# Designing a minibinder for ferrous iron transport protein A

The target is ferrous iron transport protein A.

Target sequence: MLKEVTTHTTRIRAISQLHRGDEIEARLSVGPAYDDVVIRRGQVQETAPGIGVVWIMDHASGMRKAINTDECSVWRVA

Starting binder sequence: SPPYLYAKTKKEAEKKAKELKELLPKDFELEVFKKKDGSFVYNVNAKSEKDLDEVLKEMEENGLIDLEKAEIYKADPVTVAIKVPKN

Computed backbone of the complex, before any changes:
Amino acid sequence: MLKEVTTHTTRIRAISQLHRGDEIEARLSVGPAYDDVVIRRGQVQETAPGIGVVWIMDHASGMRKAINTDECSVWRVA
Amino acid sequence: SPPYLYAKTKKEAEKKAKELKELLPKDFELEVFKKKDGSFVYNVNAKSEKDLDEVLKEMEENGLIDLEKAEIYKADPVTVAIKVPKN
């Protein structure tokens, strides 16, 4: 019996729910008729809840990147 | 008296940030975020604490931030986010 491989993501609406080490996706809305686009993936390094910023180690670039949570949604990857 | 204290639009802030990047012969990142409340956040990632200090000073001299009034959030010794109020 083959194990089912699933990827679970959970929308994070409050940055205070994120912890250093969490894997996340930042998703951008591109229109009501379209699925959101993942614009960044990475591991959370630090957060600044008071200004709506998350810093990640971005997988694509290997560099620390800041995410403005006003412009995108944040999803934790299980 | 400083002629320009803050950028009025995201596009203006991004233009000033690019001009700053060209003026400073240093390897750093400077990003501009516009928040829903109309304020701006500048994210600066420098290669050293000395470089970070120099970038922040130059940002103030160019009217992007006011270091005495800015809300500064540190990600690490060389990476900061700076919130600038709408007015």
């Amino acid at each position: 019996m083959l194990k089912e491989v699933t990827t679970h993501t959970t929308r994070i609406r409050a940055i205070s729910q994120l912890h250093r080490g969490d894997e996340i996706e930042a998703r951008l809305s591109v229109g009501p008729a379209y699925d959101d686009v993942v614009i960044r993936r990475g591991q959370v390094q630090e957060t600044a809840p008071g200004i709506g910023v998350v810093w990640i180690m971005d997988h694509a670039s290997g560099m620390r990147k800041a995410i403005n949570t006003d412009e995108c949604s944040v999803w934790r990857v299980a | 008296s400083p002629p320009y204290l803050y950028a009025k639009t995201k596009k203006e802030a991004e233009k000033k940030a690019k001009e700053l990047k060209e003026l400073l012969p240093k390897d750093f990142e400077l990003e501009v975020f516009k928040k829903k409340d109309g304020s701006f956040v500048y994210n600066v990632n420098a290669k050293s604490e000395k470089d970070l200090d120099e970038v922040l000073k130059e940002m103030e001299e160019n009217g992007l931030i006011d270091l005495e009034k800015a809300e500064i959030y540190k990600a690490d010794p060389v990476t900061v986010a700076i919130k600038v109020p709408k007015n």

Every structure here, and every gain, loss or tie in binding, is a computed estimate rather than a measurement.

1. If the binder carried N45Y/A81M, would its predicted binding get stronger? No, it would weaken sharply. In the starting design, which is the parent sequence for now, Asn45 on strand 2 only grazes target Arg64, and Ala81 on strand 4 rests against target Trp55. The variant has no reliable bound structure. Both new side chains are larger and may crowd this patch, but neither can be blamed alone.

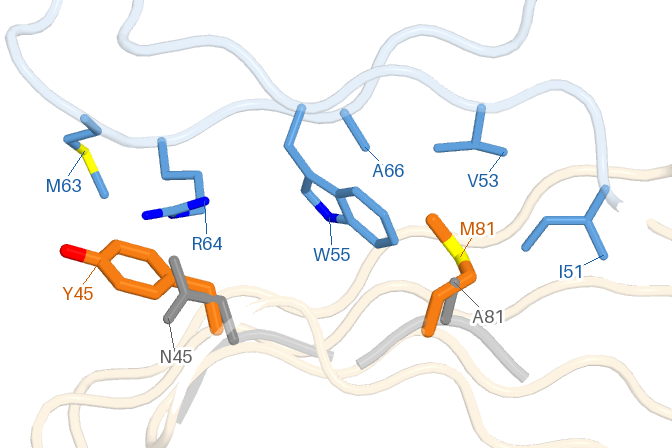
N45Y/A81M near target Trp55, Arg64 and Ala66, with old side chains in gray, new ones in orange and target residues in blue. These views use one predicted model apiece and draw its polar contacts as dashes; only those that persist from model to model count as bonds in the text.

2. Is V41L/D76L likely to harm binding? Yes, it is predicted to be harmful. On strand 2, Leu41 touches target Ile51 just as valine did. On strand 3, Leu76 gives up the aspartate's salt bridge to target Arg64 and makes a backbone hydrogen bond to it instead. Binder Ala75 gains contacts, but Phe33 loses target Val53 and Ile67, and Tyr73 loses target Ala48. These scattered changes suggest a less favorable fit overall.

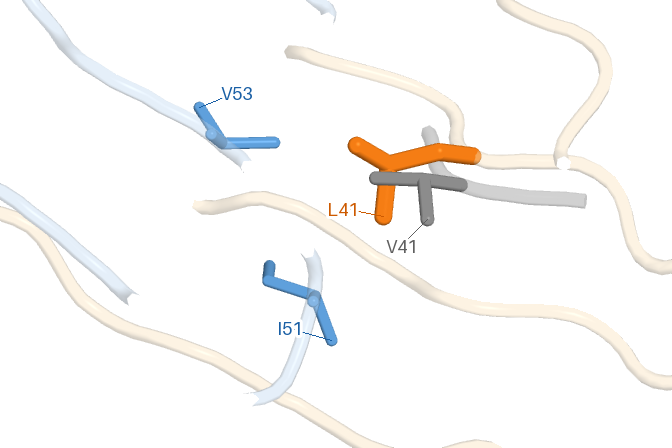
V41L beside target Ile51 and Val53.

3. Does N43K/A75L gain or lose affinity compared with the parent sequence? It loses a great deal of predicted affinity. Asn43 on strand 2 hydrogen-bonds to target Trp55 and touches Ala66, while Ala75 on strand 3 also lies against Trp55. The variant cannot be placed on the target with confidence, perhaps because longer side chains have little room around that large ring.

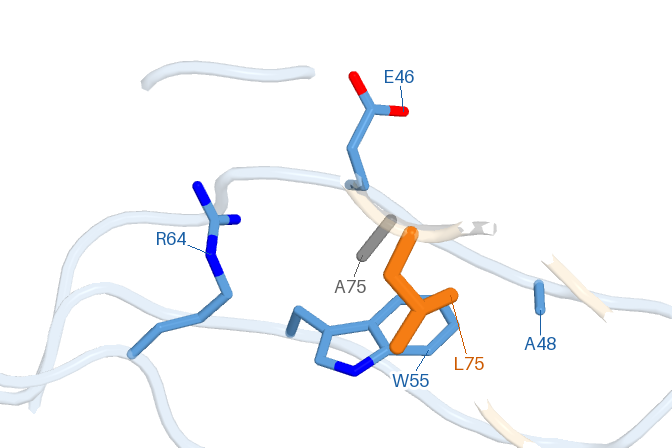
A75L near target Glu46, Ala48, Trp55 and Arg64, with the variant laid onto the parent's pose.

4. Would F33M/K34R/K35L, all on strand 1, strengthen binding? No, the model has it weakening instead. Met33 keeps the phenylalanine's contacts with target Val53, Ala66 and Asn68 but lets go of Ile67. Arg34 retains a backbone hydrogen bond to target Asn68 and adds one to target Glu71. The likeliest cost is at Lys35, which hydrogen-bonds to target Asn68 and the backbone of Ile51 and Gly52, and forms a salt bridge with Asp70. Leucine has no charged tip for this work and merely touches Ile51.

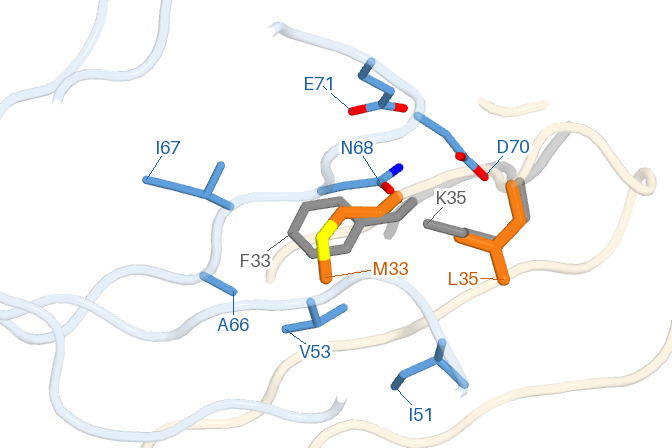
F33M and K35L among target Ile51, Val53, Ala66, Asn68 and Asp70.

5. Is L23K/F33M/D76S likely to hurt binding? No, it is expected to help, and the variant becomes the parent sequence. Position 23, on helix 1, has no lasting target contact with either residue. Met33 again sits against target Val53, Ala66 and Asn68, while Ser76 loses the salt bridge and only brushes target Arg64. The contacts do not explain the gain. They do show that this salt bridge is dispensable, and the result points toward the other two replacements as the trouble in round 4.

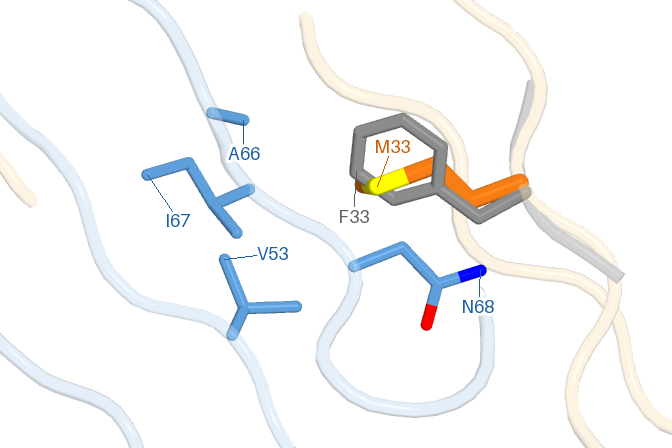
F33M against target Val53, Ala66, Ile67 and Asn68.

6. Does F40L/N43A gain or lose affinity? It gains predicted affinity, and both replacements are carried forward. Position 40 on strand 2 makes no regular target contact before or after. Ala43 trades the asparagine's hydrogen bond to target Trp55 for nonpolar contact with it. Binder Glu31 now meets target Lys65 and Ala66 and hydrogen-bonds to the Ala66 backbone, while Glu29 loses its salt bridge to Lys65 and Tyr73 and Thr79 each shed a contact. The small alanine may let the surfaces settle together, though Leu40 could contribute indirectly.

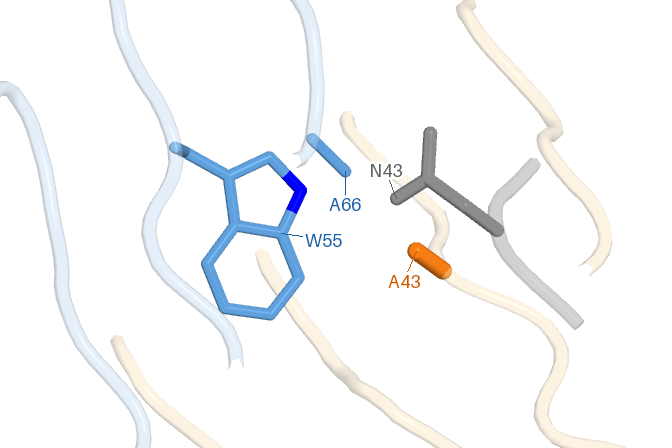
N43A beside target Trp55 and Ala66.

7. If the binder carried E31K/N45P, would it bind more tightly? No, its computed binding would be much weaker. Lys31 on strand 1 still touches target Ala66 but loses the hydrogen bond to its backbone and the contact with Lys65, whose positive charge it now shares. Asn45, which hydrogen-bonds to target Arg64 in the current parent, becomes a proline with no stable target contact. Proline also lacks a backbone NH and could disturb strand 2, so either replacement may be costly.

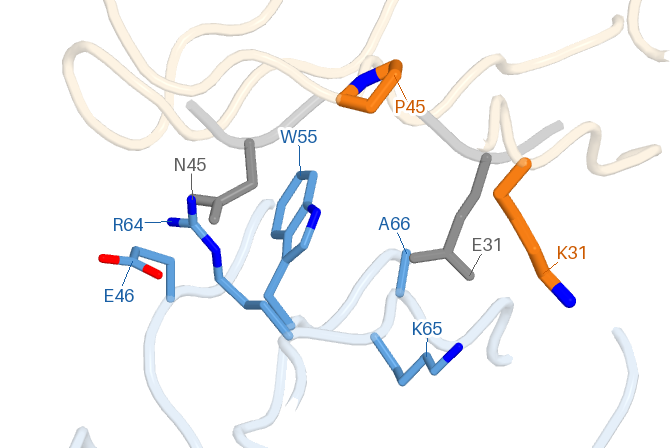
E31K/N45P near target Arg64, Lys65 and Ala66.

8. Is K35S/A43I/A75L likely to be harmful? Yes, it is predicted to be very harmful, and no dependable complex emerges. Serine is probably too short to reproduce the bonds from binder Lys35 to target Ile51, Gly52, Asn68 and Asp70. Meanwhile, two alanines lying against target Trp55 become branched, bulkier residues. Lost bonds and crowding are both plausible causes.

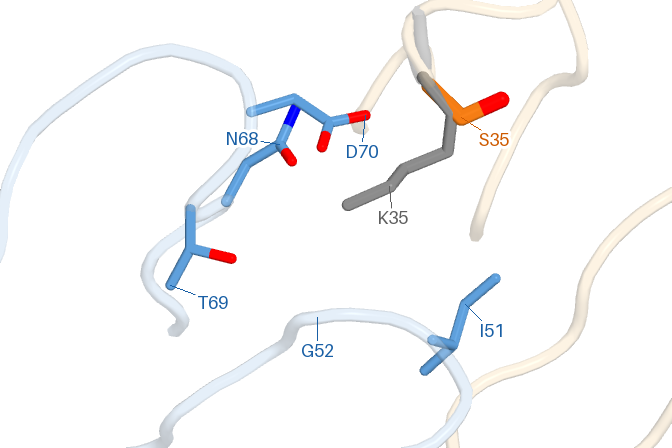
K35S near target Ile51, Gly52, Asn68 and Asp70, with the variant laid onto the parent's pose.

9. Does E31T/K35R/S76D gain or lose affinity? It loses heavily in the prediction. Arg35 preserves the lysine's hydrogen bonds and salt bridge, so the more visible damage lies elsewhere. The shorter Thr31 loses target Lys65 and the bond to the Ala66 backbone. Ser76 hydrogen-bonds to target Glu46 in the parent, whereas Asp76 puts a negative charge beside it, a repulsion that may offset the restored salt bridge to target Arg64.

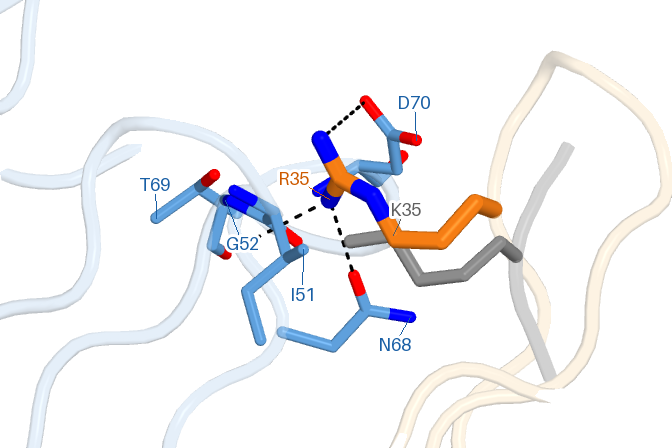
K35R among target Ile51, Gly52, Asn68 and Asp70.

10. Would K36F/S76N make binding stronger? No, it is modelled as weaker. Phe36, in a binder loop, keeps the lysine's contact and backbone hydrogen bond with target Asp70, and Asn76 keeps the serine's hydrogen bond to target Glu46. Only the contact between binder Thr79 and Glu46 disappears, so the contacts explain little. Removing a positive charge near Asp70 may play a part.

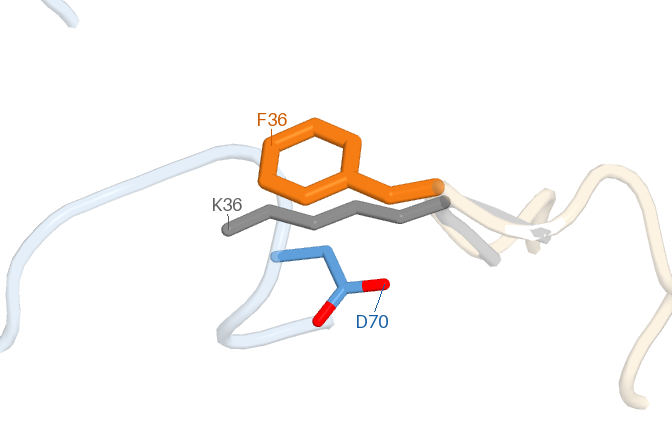
K36F beside target Asp70.

11. Is E31V/M33Y likely to damage binding? Yes, the predicted damage is severe, with no trustworthy bound arrangement. Valine cannot make the side-chain hydrogen bonds available to binder Glu31, which lies against target Lys65 and Ala66. Tyrosine brings a rigid ring with a polar hydroxyl to the largely nonpolar spot that Met33 occupies beside target Val53 and Ala66.

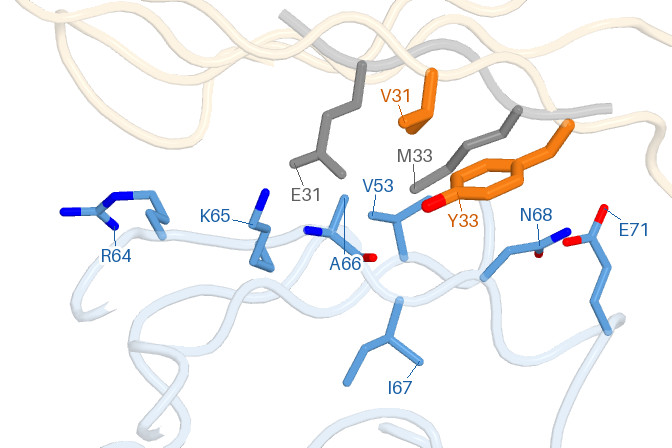
E31V/M33Y near target Val53, Lys65, Ala66 and Asn68.

12. Does M33Y/Y73I gain or lose affinity? It loses much of its predicted affinity, and its position on the target is uncertain. On strand 3, isoleucine replaces a tyrosine that lies against target Gly50 and Ile51. Tyr33 is common to this round and the previous one, which makes it the main suspect, though it is not tested alone. Since phenylalanine fits there, the added hydroxyl may be what the site rejects.

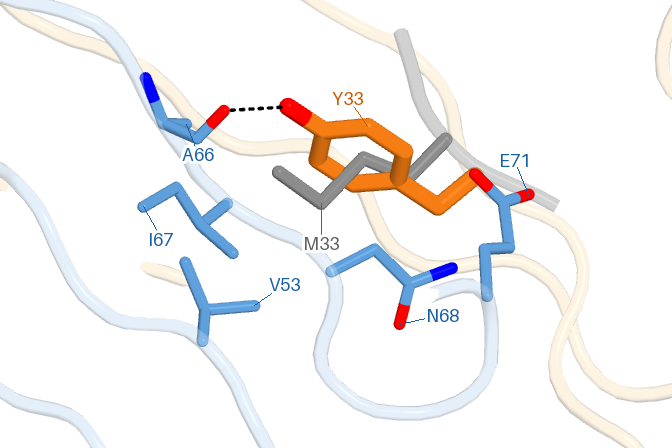
M33Y against target Val53, Ala66, Ile67 and Asn68.

13. If the binder carried N45W/Y73E, would its binding get stronger? Yes, it is predicted to, and this variant becomes the parent sequence. Glu73 touches target Ala48, Gly50 and Ile51 and adds hydrogen bonds to the backbone of the latter two, as suits a carboxylate facing a loop's NH groups. Trp45 loses the asparagine's hydrogen bond but lies against target Arg64, a favorable partner for an aromatic ring. Binder Glu71 and Ala81 now reach target Ile51, with Ala81 leaving Trp55. Either replacement may drive the gain, and bulk at position 45 alone now seems an unlikely explanation for round 1.

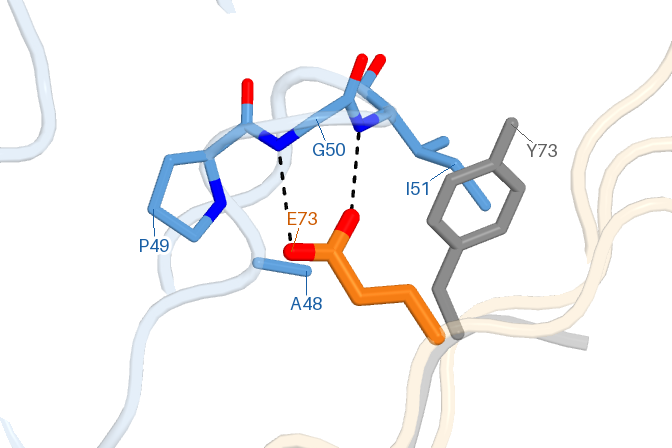
Y73E beside target Ala48, Pro49, Gly50 and Ile51.

14. Is E71Q/K83E likely to be harmful? No, it is predicted to be neutral, and the parent sequence stays. Binder positions 71 and 83, on strands 3 and 4, touch target Ile51 before and after, probably through the carbon portions of their side chains. Binder Ala81 gains target Val53, while Lys35 loses its bonds to target Gly52, Asn68 and Asp70. That network evidently need not be complete in every setting.

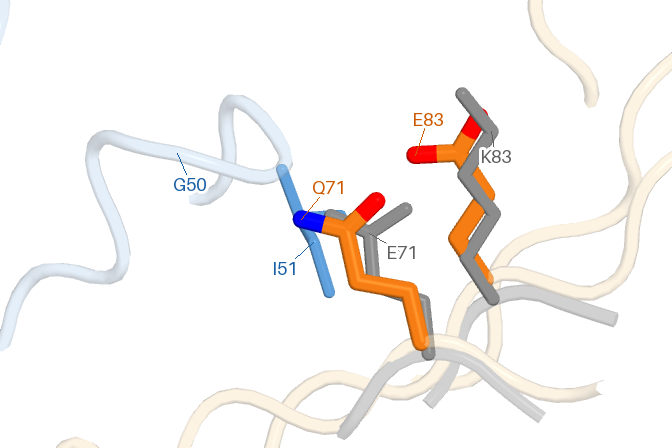
E71Q/K83E near target Gly50 and Ile51.

15. Does M33F/E73Y, which restores two starting residues, gain or lose affinity? It loses affinity in the model. Phe33 recovers contact with target Ile67, but Tyr73 gives up target Ala48 and the hydrogen bonds to the Gly50 and Ile51 backbone. Binder Glu71 and Ala81 also leave Ile51. This supports a role for Glu73 in anchoring the target loop, although the phenylalanine may share the blame.

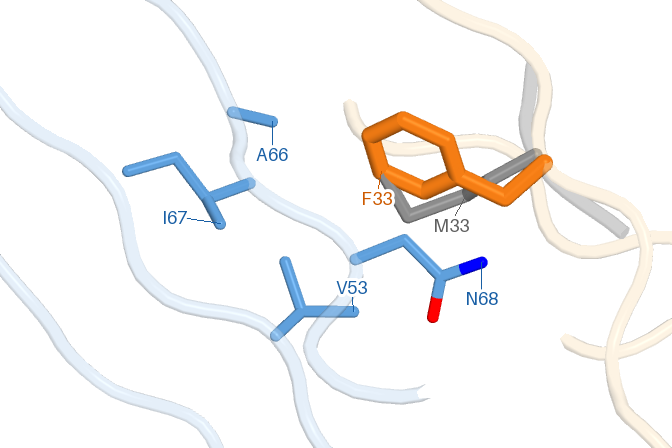
M33F against target Val53, Ala66, Ile67 and Asn68.

16. Would A43L/A75E/K83H strengthen binding? No, predicted binding would fall steeply, leaving no convincing complex. In the parent, Ala43 and Ala75 contact target Trp55, and Lys83 contacts target Ile51. Enlarging both alanines may crowd the tryptophan, and Glu75 could also bring a like charge near target Glu46. The effect of His83 cannot be separated from these.

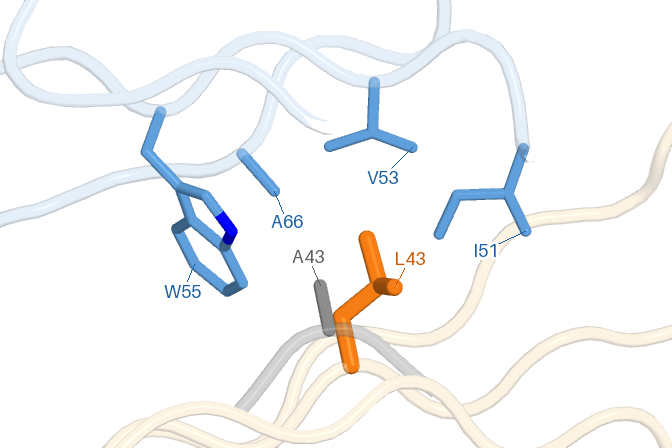
A43L near target Ile51, Val53, Trp55 and Ala66.

The best design overall comes from round 13 and carries L23K/F33M/F40L/N43A/N45W/Y73E/D76S. It is predicted to bind far better than the starting design, with a confidently modelled interface.

Final binder sequence: SPPYLYAKTKKEAEKKAKELKEKLPKDFELEVMKKKDGSLVYAVWAKSEKDLDEVLKEMEENGLIDLEKAEIEKASPVTVAIKVPKN

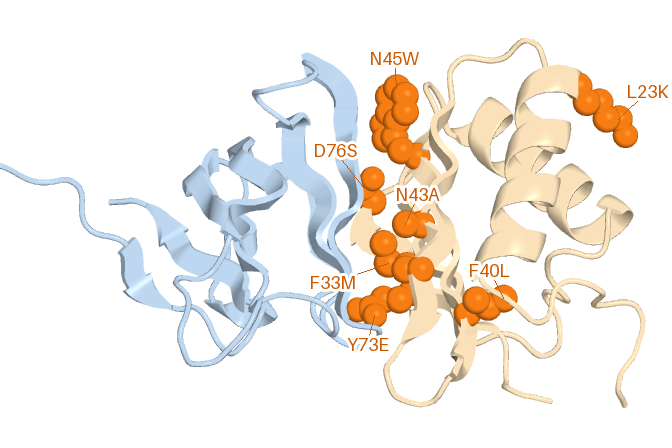
The whole final complex, with the target in pale blue, the binder in pale orange and side chains that differ from the start as orange spheres.

What does this target want from a binder? The predictions favor a sheet whose first strand runs along target Lys65 to Asp70. That means glutamate at binder position 31 beside Lys65 and Ala66, flexible, nonpolar methionine at 33 against Val53 and Ala66, and backbone hydrogen bonds from 34 and 36 to Asn68 and Asp70. At 35 they favor lysine, whose long, positive side chain reaches the Ile51 and Gly52 backbone, Asn68 and Asp70.

Around target Trp55, they favor small alanines at binder positions 43 and 75, with Thr79 alongside. Binder Trp45 covers target Arg64, and small, uncharged Ser76 suits the spot beside Glu46. At the target's Gly50 and Ile51, binder Glu73 supplies hydrogen bonds, while Val41, Glu71, Ala81 and Lys83 surround the isoleucine.

The predictions argue against enlarging binder positions 43 and 75 together, and against tyrosine at 33, proline at 45, aspartate at 76, removing Glu31, or putting an uncharged residue at 35. Every round changes several residues at once, so these preferences are inferences from combinations.